User: The target is an ABC transporter domain-containing protein: MNALEVQGLEVAYGAVRALKGVNLSVGQGEVITLLGANGAGKSTTLRAISGLVRPRAGSITYRGEALTRLSPAQIVRRGIAHCPEGRRVFAGLSVQDNLLLGASGRRDPEIGLDIQRMFTLFPILAERRNQAAGTLSGGEQQMLALARALMSRPTLLLLDEPSLGLAPLVVRSIFATLKELKAAGSTILLVEQNVKLALELADRAYVLRTGQVVLEGKAEELRDDARVARAYLGGAA

The starting minibinder is: DSEEDKREYFREGVINLIEIILLLLRIIGRVLKGDDKKKIKRDTNELNGQIMVFKAQHKLVYGINPEEMAEILR

In silico complex, binder last:
């Protein structure tokens, strides 16, 4: 059963059509990657799902409920967490305070326990728990942004290029955490430009080009498919 | 943007404070009634978590924690 269904999604920024009728789905407990070059519409797709951009046409349904008229706050309360590009941390607040802000909507007894779980997943955050987030390296800030998103206990996790511009060791650590989340049954929609790592993690993939899905399938079948490279690198000059 | 985030966290902080007060009253009621220790423990853990979140929200909005604000107001 699909947790997320996107049908005919159209988004424009003025005269520029960023999405031209995108169809995709994410199953309960499924990890999906959305691939494509910069400007293909990957981040716009996540922004539309999160309510940060209003689509001009199409529908977005999450667990049978339409999202297209909900505010971002209402979407977050439905269990959708969005870890955006750019390591969006509250630089003047400590690591622990950043994590706590991820739990802002929670009314349960396990917020403190989940802080400890984040420290187990990312031990460097434990070491720096009282340190201002702005003094962290870019890789550490990315780990914090991911951990903060997880503090909401999301039922759908949207990740926008979490490995971009990071050292190989940091990228391995982030993807190891994502593998643990997948093994625990998490539902993830991952936007990545790195085809190899994304397809190693995902169950299925969609390839975007100029606002349209041009290829889709099981990740294991797409790993060796020459059409992926052509769709990813091909296009009108 | 930062200012829009601050306004949203201010609203969440007010709601959270109200919820903290209601939760405290529930805990008091359970203690007075002699309720199950597991239920009281669970509510106490929830209260502690909400207080930690409230402190972070307060720092985001005002740039200082509640304890520092109290010193300023003395």
């Amino acid at each position: 059963m699909n947790a997320l269904e996107v049908q005919g999604l159209e988004v424009a920024y003025g005269a520029v059509r960023a999405l031209k009728g995108v169809n995709l789905s994410v199953g309960q407990g499924e990890v999906i990657t959305l691939l494509g070059a910069n400007g293909a519409g990957k981040s716009t797709t996540l922004r539309a799902i999160s309510g940060l951009v209003r689509p001009r046409a199409g529908s977005i349904t999450y667990r049978g409920e339409a999202l297209t008229r909900l505010s971002p706050a209402q979407i977050v309360r439905r269990g959708i967490a969005h870890c955006p590009e750019g390591r969006r941390v509250f630089a003047g607040l400590s690591v622990q305070d950043n994590l706590l802000l991820g739990a802002s909507g929670r009314r349960d007894p396990e917020i403190g326990l989940d802080i400890q779980r984040m420290f187990t997943l990312f031990p460097i955050l434990a070491e720096r728990r009282n340190q201002a987030a702005g003094t962290l390296s870019g890789g550490e800030q990315q780990m914090l942004a991911l951990a903060r998103a997880l503090m909401s206990r999301p039922t759908l996790l949207l990740l926008d290029e979490p490995s971009l511009g990071l050292a190989p060791l940091v990228v391995r650590s982030i993807f190891a955490t994502l593998k643990e989340l997948k093994a625990a049954g998490s539902t993830i929609l991952l936007v990545e430009q790195n085809v190899k790592l994304a397809l190693e993690l995902a169950d299925r993939a969609y390839v975007l080009r100029t606002g349209q899905v041009v290829l889709e399938g099981k990740a294991e079948e797409l790993r060796d498919d020459a059409r992926v490279a052509r769709a990813y690198l091909g296009g009108a000059a | 943007d930062s200012e829009e985030d601050k306004r949203e966290y201010f609203r969440e902080g007010v709601i959270n404070l109200i919820e903290i007060i209601l939760l405290l009253l529930r805990i008091i009621g359970r203690v007075l009634k002699g309720d199950d220790k597991k239920k009281i423990k669970r509510d106490t853990n929830e209260l502690n978590g909400q207080i930690m979140v409230f402190k972070a929200q307060h720092k985001l909005v005002y740039g200082i924690n509640p304890e520092e604000m109290a010193e300023i107001l003395r």

All structures and binding effects here are computed rather than measured, and may be mistaken.

In which direction does the binder change Leu60Ile push binding?

Model: Sharply downward, by prediction. Leu60, in the binder's second helix, rests against the target's Phe90 and Leu93, whereas the mutant has no reliable bound position. Isoleucine is also hydrophobic but branches closer to the backbone, so shape probably matters here.

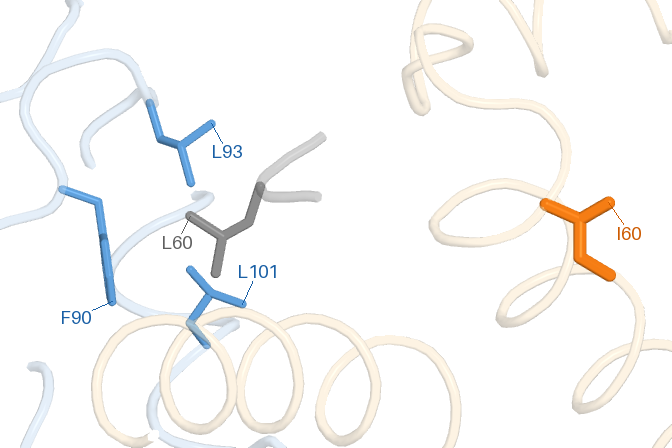
Leu60Ile is overlaid on the earlier pose, with the old side chain gray, the new one orange, and target Phe90, Leu93 and Leu101 blue. These views use one predicted model apiece and draw its polar contacts as dashes; the description keeps to bonds found in a majority of the models.

User: What does Glu12Ala do to binding?

Model: It strengthens predicted binding, making this mutant the running best. Glu12, in the binder's first helix, only grazes target Ser104, and alanine makes no lasting contact. The gain may come from alanine's preference for helices or from removing an unneeded charge.

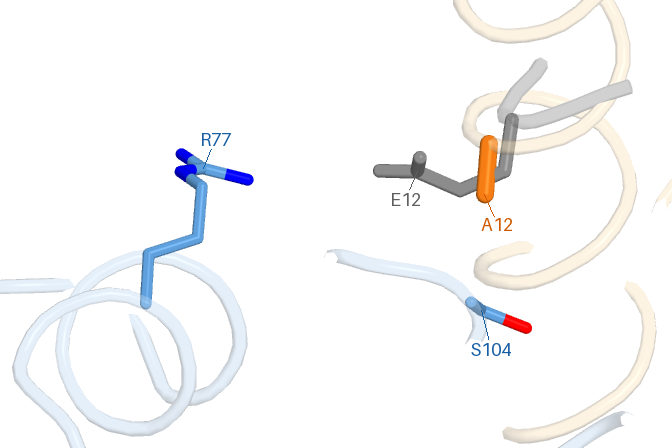
Glu12Ala is shown with target Arg77 and Ser104.

User: Is the Glu8Tyr mutant an improvement?

Model: Yes, a predicted improvement, and the change is kept. Glu8, in the binder's first helix, brushes target Ala73. The tyrosine has no steady partner in this model, and binder Val53 loses contact with target Ala103, so the contacts don't explain the gain.

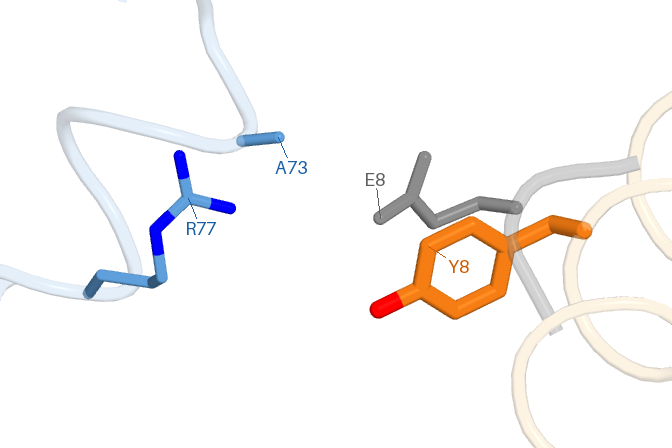
Glu8Tyr is shown with target Ala73 and Arg77.

User: Which way does Tyr9Glu move binding?

Model: Far downward in the model. Binder Tyr9 lies against target Phe90 and Leu101, and with glutamate there is no dependable docking. A charged side chain likely makes a poor substitute for an aromatic ring on this oily patch.

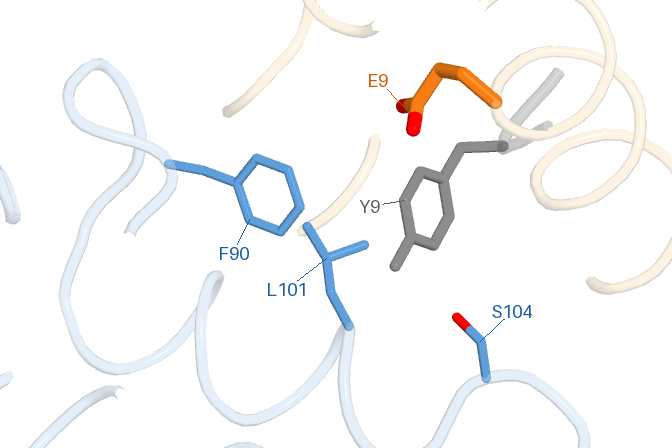
Tyr9Glu is overlaid on the earlier pose beside target Phe90, Leu101 and Ser104.

User: What do Met52Trp, Ala56Tyr and Gln57Tyr do together?

Model: They greatly weaken predicted binding. Along the binder's second helix, Met52 touches target Leu100, Ala56 meets target Asp97 and Leu101, and Gln57 touches that same leucine while hydrogen-bonding to target Ser104. The mutant cannot be placed with confidence. Three large rings may overcrowd this face, though no single change can be blamed.

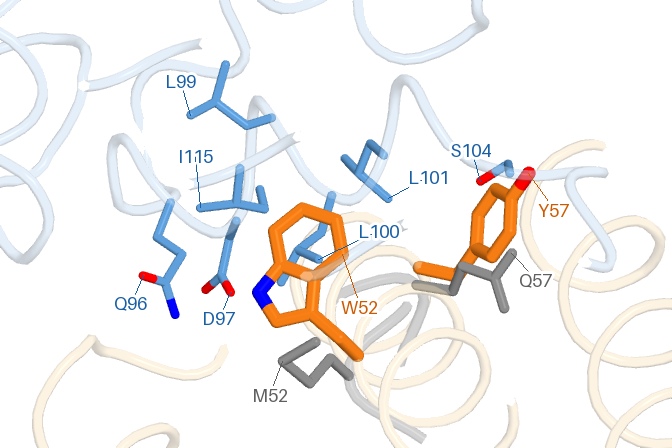
Gln57Tyr and Met52Trp are overlaid on the earlier pose near target Asp97, Leu100, Leu101 and Ser104.

User: Does Met52Ile improve binding?

Model: No, it is a large predicted regression. Isoleucine still touches target Leu100. Elsewhere, binder Val53 gains contact with target Ser104, but binder Gln57 loses its hydrogen bond to that serine, and binder Leu60 parts from target Leu101. The cost may lie in these indirect losses.

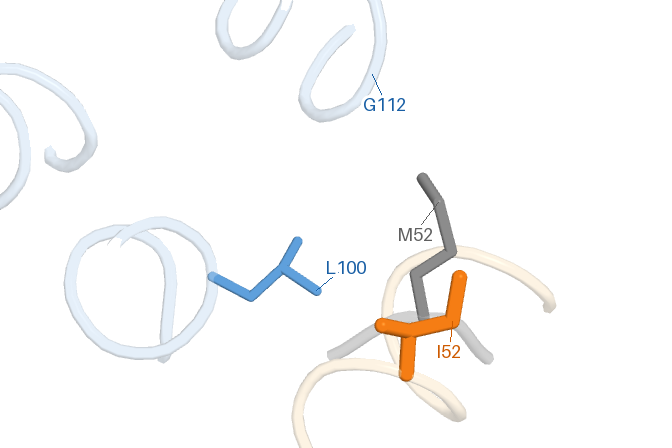
Met52Ile is shown with target Leu100 and Gly112.

User: In which direction does Ala56Phe push binding?

Model: Steeply downward, according to the prediction. The binder's small alanine sits against target Asp97 and Leu101, and phenylalanine yields no convincing complex. There is probably too little room for a ring.

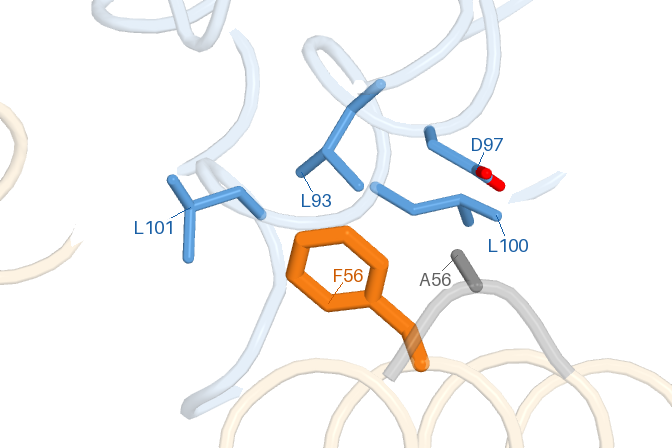
Ala56Phe is shown with target Leu93, Asp97, Leu100 and Leu101.

User: What does Glu46Gln do to binding?

Model: It strengthens computed binding and joins the running best. This second-helix position still contacts the target loop at Arg107, Asp108 and Pro109, and glutamine adds a hydrogen bond to the Arg107 backbone. That arginine also gains a contact with binder Asn16 and a salt bridge with binder Glu19, while binder Val53 regains target Ala103. In exchange, binder Gln50 loses hydrogen bonds to target Arg107 and the Arg106 backbone. A neutral amide plausibly helps by donating a hydrogen bond and avoiding repulsion from target Asp108.

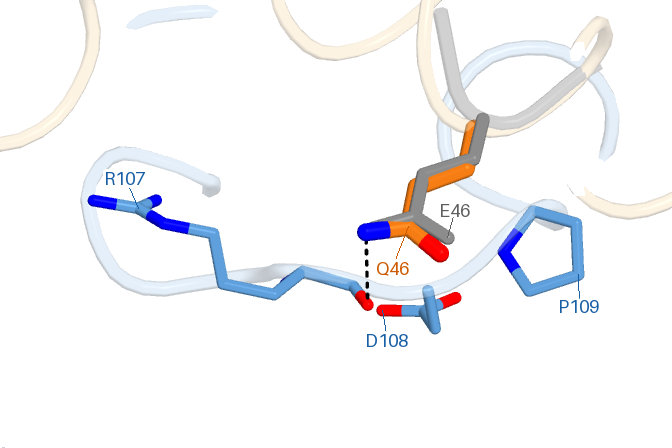
Glu46Gln is shown with target Arg107, Asp108 and Pro109.

User: Is the Val53Gln mutant an improvement?

Model: No, it is predicted to be much worse. Binder Val53 nestles among target Leu100, Ala103 and Ile111, and the mutant finds no trustworthy pose. A longer, polar side chain likely suits these nonpolar neighbors poorly.

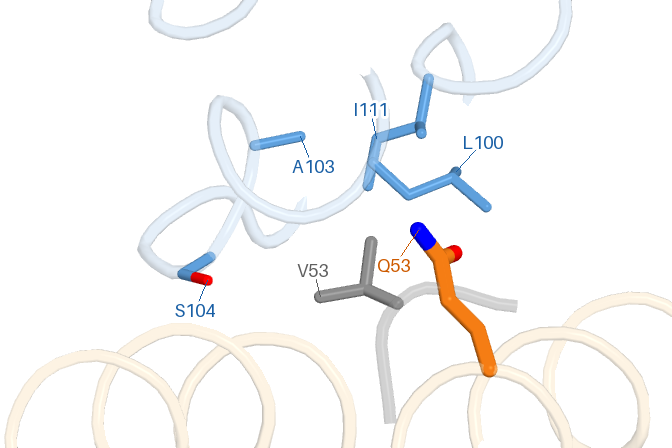
Val53Gln is overlaid on the earlier pose among target Leu100, Ala103, Ser104 and Ile111.

User: Which way does Ala56Arg move binding?

Model: Strongly downward in the model. The binder shifts, arginine finds no steady replacement for alanine's contacts with target Asp97 and Leu101, and binder Gln57 also leaves that leucine. As with phenylalanine, bulk seems the likely problem, even with an oppositely charged aspartate nearby.

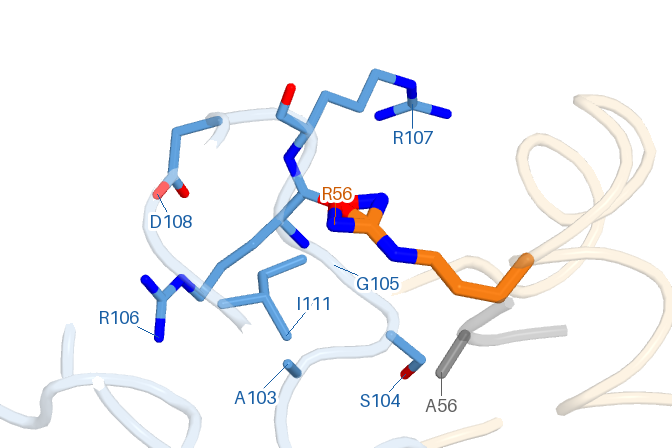
Ala56Arg is shown with the old binder overlaid on the new pose, near target Ala103, Ser104, Arg107 and Ile111.

User: What does Lys59His do to binding?

Model: It severely weakens predicted binding. Lys59, in the binder's second helix, forms a salt bridge with target Asp97, and the mutant's placement is uncertain. Histidine is shorter and mostly uncharged, so it probably cannot sustain that pairing.

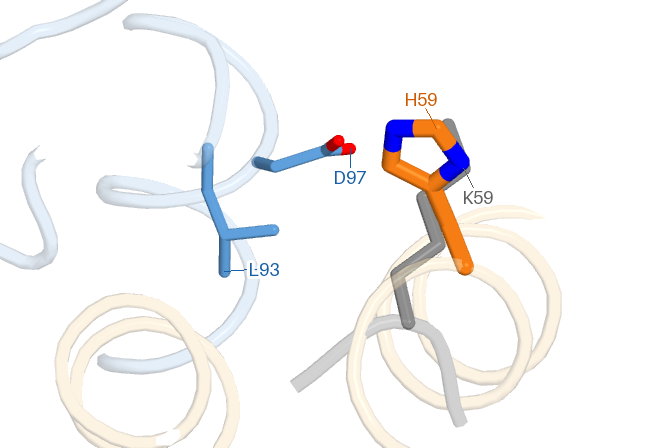
Lys59His is overlaid on the earlier pose beside target Leu93 and Asp97.

User: Does Tyr9Arg improve binding?

Model: No, the model gives a large regression, with no reliable complex. Both charges have now fared badly here, suggesting that target Phe90 and Leu101 favor the uncharged ring of the binder's tyrosine.

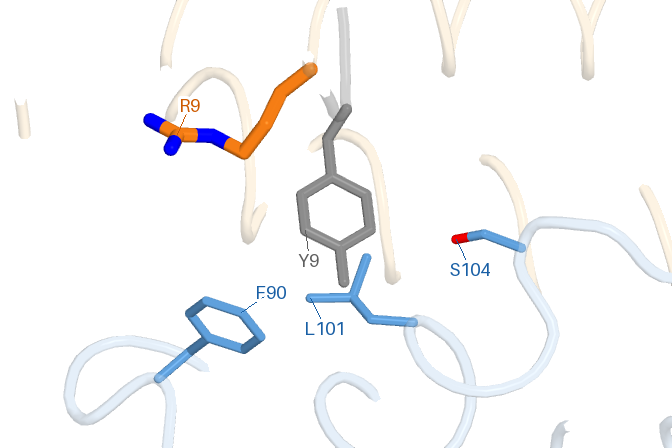
Tyr9Arg is overlaid on the earlier pose beside target Phe90, Leu101 and Ser104.

User: In which direction does Gln50Ser push binding?

Model: Far downward, by prediction. Gln50, in the binder's second helix, leans on target Arg107 even without its earlier hydrogen bonds. The mutant has no well-defined docking. Serine may be too short to reach the loop, and it is also less favorable in a helix.

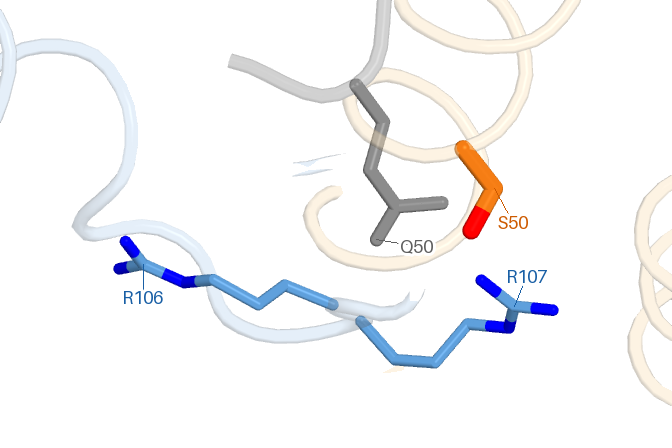
Gln50Ser is shown with target Arg106 and Arg107.

User: What do Glu19Asp, Tyr62Phe and Asn65Ser do together?

Model: They strengthen predicted binding, and all three enter the running best. In the binder's first helix, Asp19 keeps glutamate's packing and salt bridge with target Arg107. Binder positions 62, in the second helix, and 65, in a loop, have no steady target contact before or after. The contacts leave the gain unexplained, and no one change can take the credit.

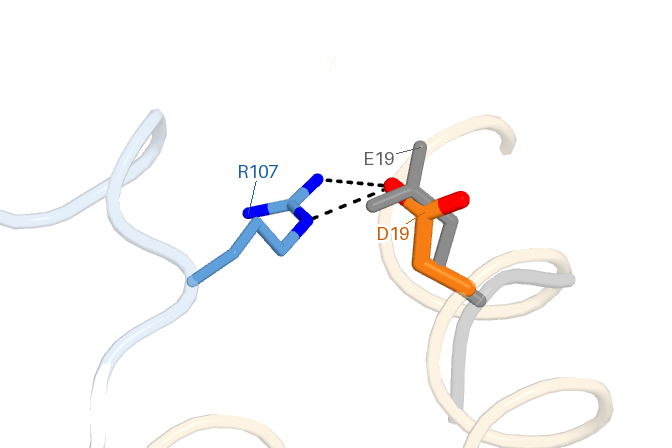
Glu19Asp is shown with target Arg107.

User: Is the Val53Leu mutant an improvement?

Model: No, a predicted regression, though milder than with glutamine. Leucine keeps target Leu100 and Ala103 but trades Ile111 for Ser104, while binder Ala56 picks up target Leu100. The site seems to prefer a side chain that is compact as well as nonpolar.

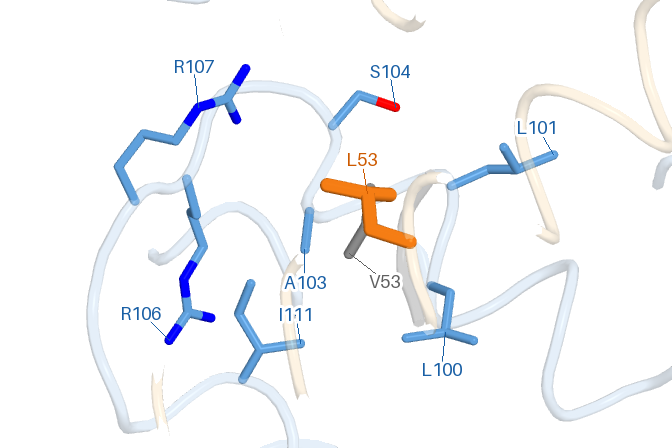
Val53Leu is shown with target Leu100, Ala103, Ser104 and Ile111.

User: Which way does Met52Val move binding?

Model: Nowhere much; predicted binding stays put, and the running best keeps methionine. Both side chains touch target Leu100. Valine branches near the backbone just as isoleucine does, so branching alone cannot explain isoleucine's poor showing in an earlier running best.

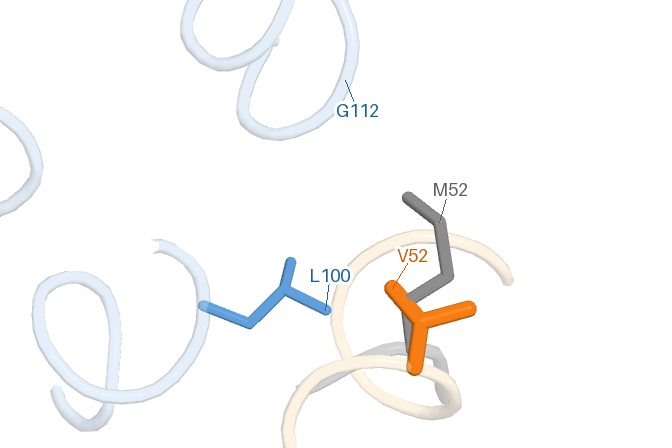
Met52Val is shown with target Leu100 and Gly112.

User: What do Tyr8Ile, Val53Arg and Leu60Ser do together?

Model: They greatly weaken predicted binding. In the running best, binder Tyr8 now rests on target Ala73, binder Val53 on target Leu100, Ala103 and Ile111, and binder Leu60 on target Phe90, Leu93 and Leu101. The mutant has no credible pose. Putting charged and polar groups against hydrophobic patches is a plausible cause, but the three effects cannot be separated.

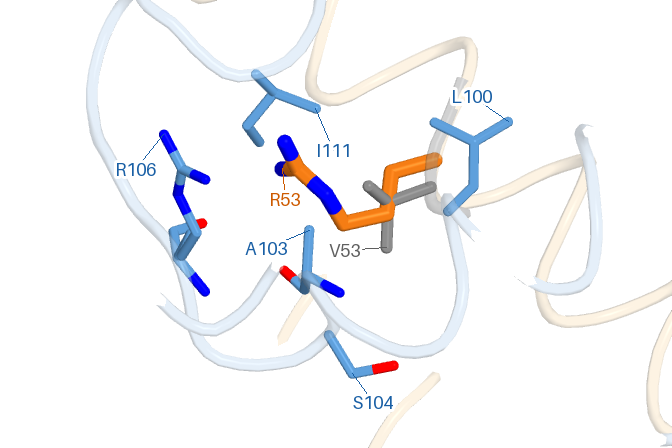
Val53Arg is overlaid on the earlier pose near target Leu100, Ala103, Arg106 and Ile111.

User: Which design is best overall?

Model: The one carrying Glu8Tyr, Glu12Ala, Glu19Asp, Glu46Gln, Tyr62Phe and Asn65Ser. It is predicted to bind far better than the start, with a confidently modelled interface.

Its sequence is: DSEEDKRYYFRAGVINLIDIILLLLRIIGRVLKGDDKKKIKRDTNQLNGQIMVFKAQHKLVFGISPEEMAEILR

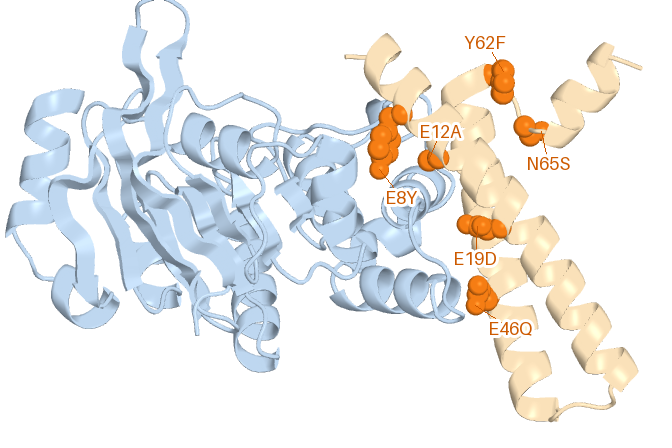
The final complex shows the target in pale blue and the binder in pale orange, with side chains that differ from the start as orange spheres.

User: What does this target want from a binder?

Model: The predictions favor a closely fitted hydrophobic center. On the binder, that means aromatic Tyr9 and Leu60 against the target's Phe90 and Leu101 patch, compact Val53 among target Leu100, Ala103 and Ile111, and a small residue at 56. Binder position 52 accepts methionine or valine against target Leu100.

Around that center, they favor polar partners: binder Lys59 for target Asp97, binder Gln57 for target Ser104, and, for the target's Arg107 loop, an acid at binder position 19 with glutamines at 46 and 50.

They argue against charge at binder position 9, bulk at 56, longer or polar side chains at 53, serine at 50 and histidine at 59. Even conservative swaps deserve caution, since isoleucine at either 52 or 60 carries a large predicted cost.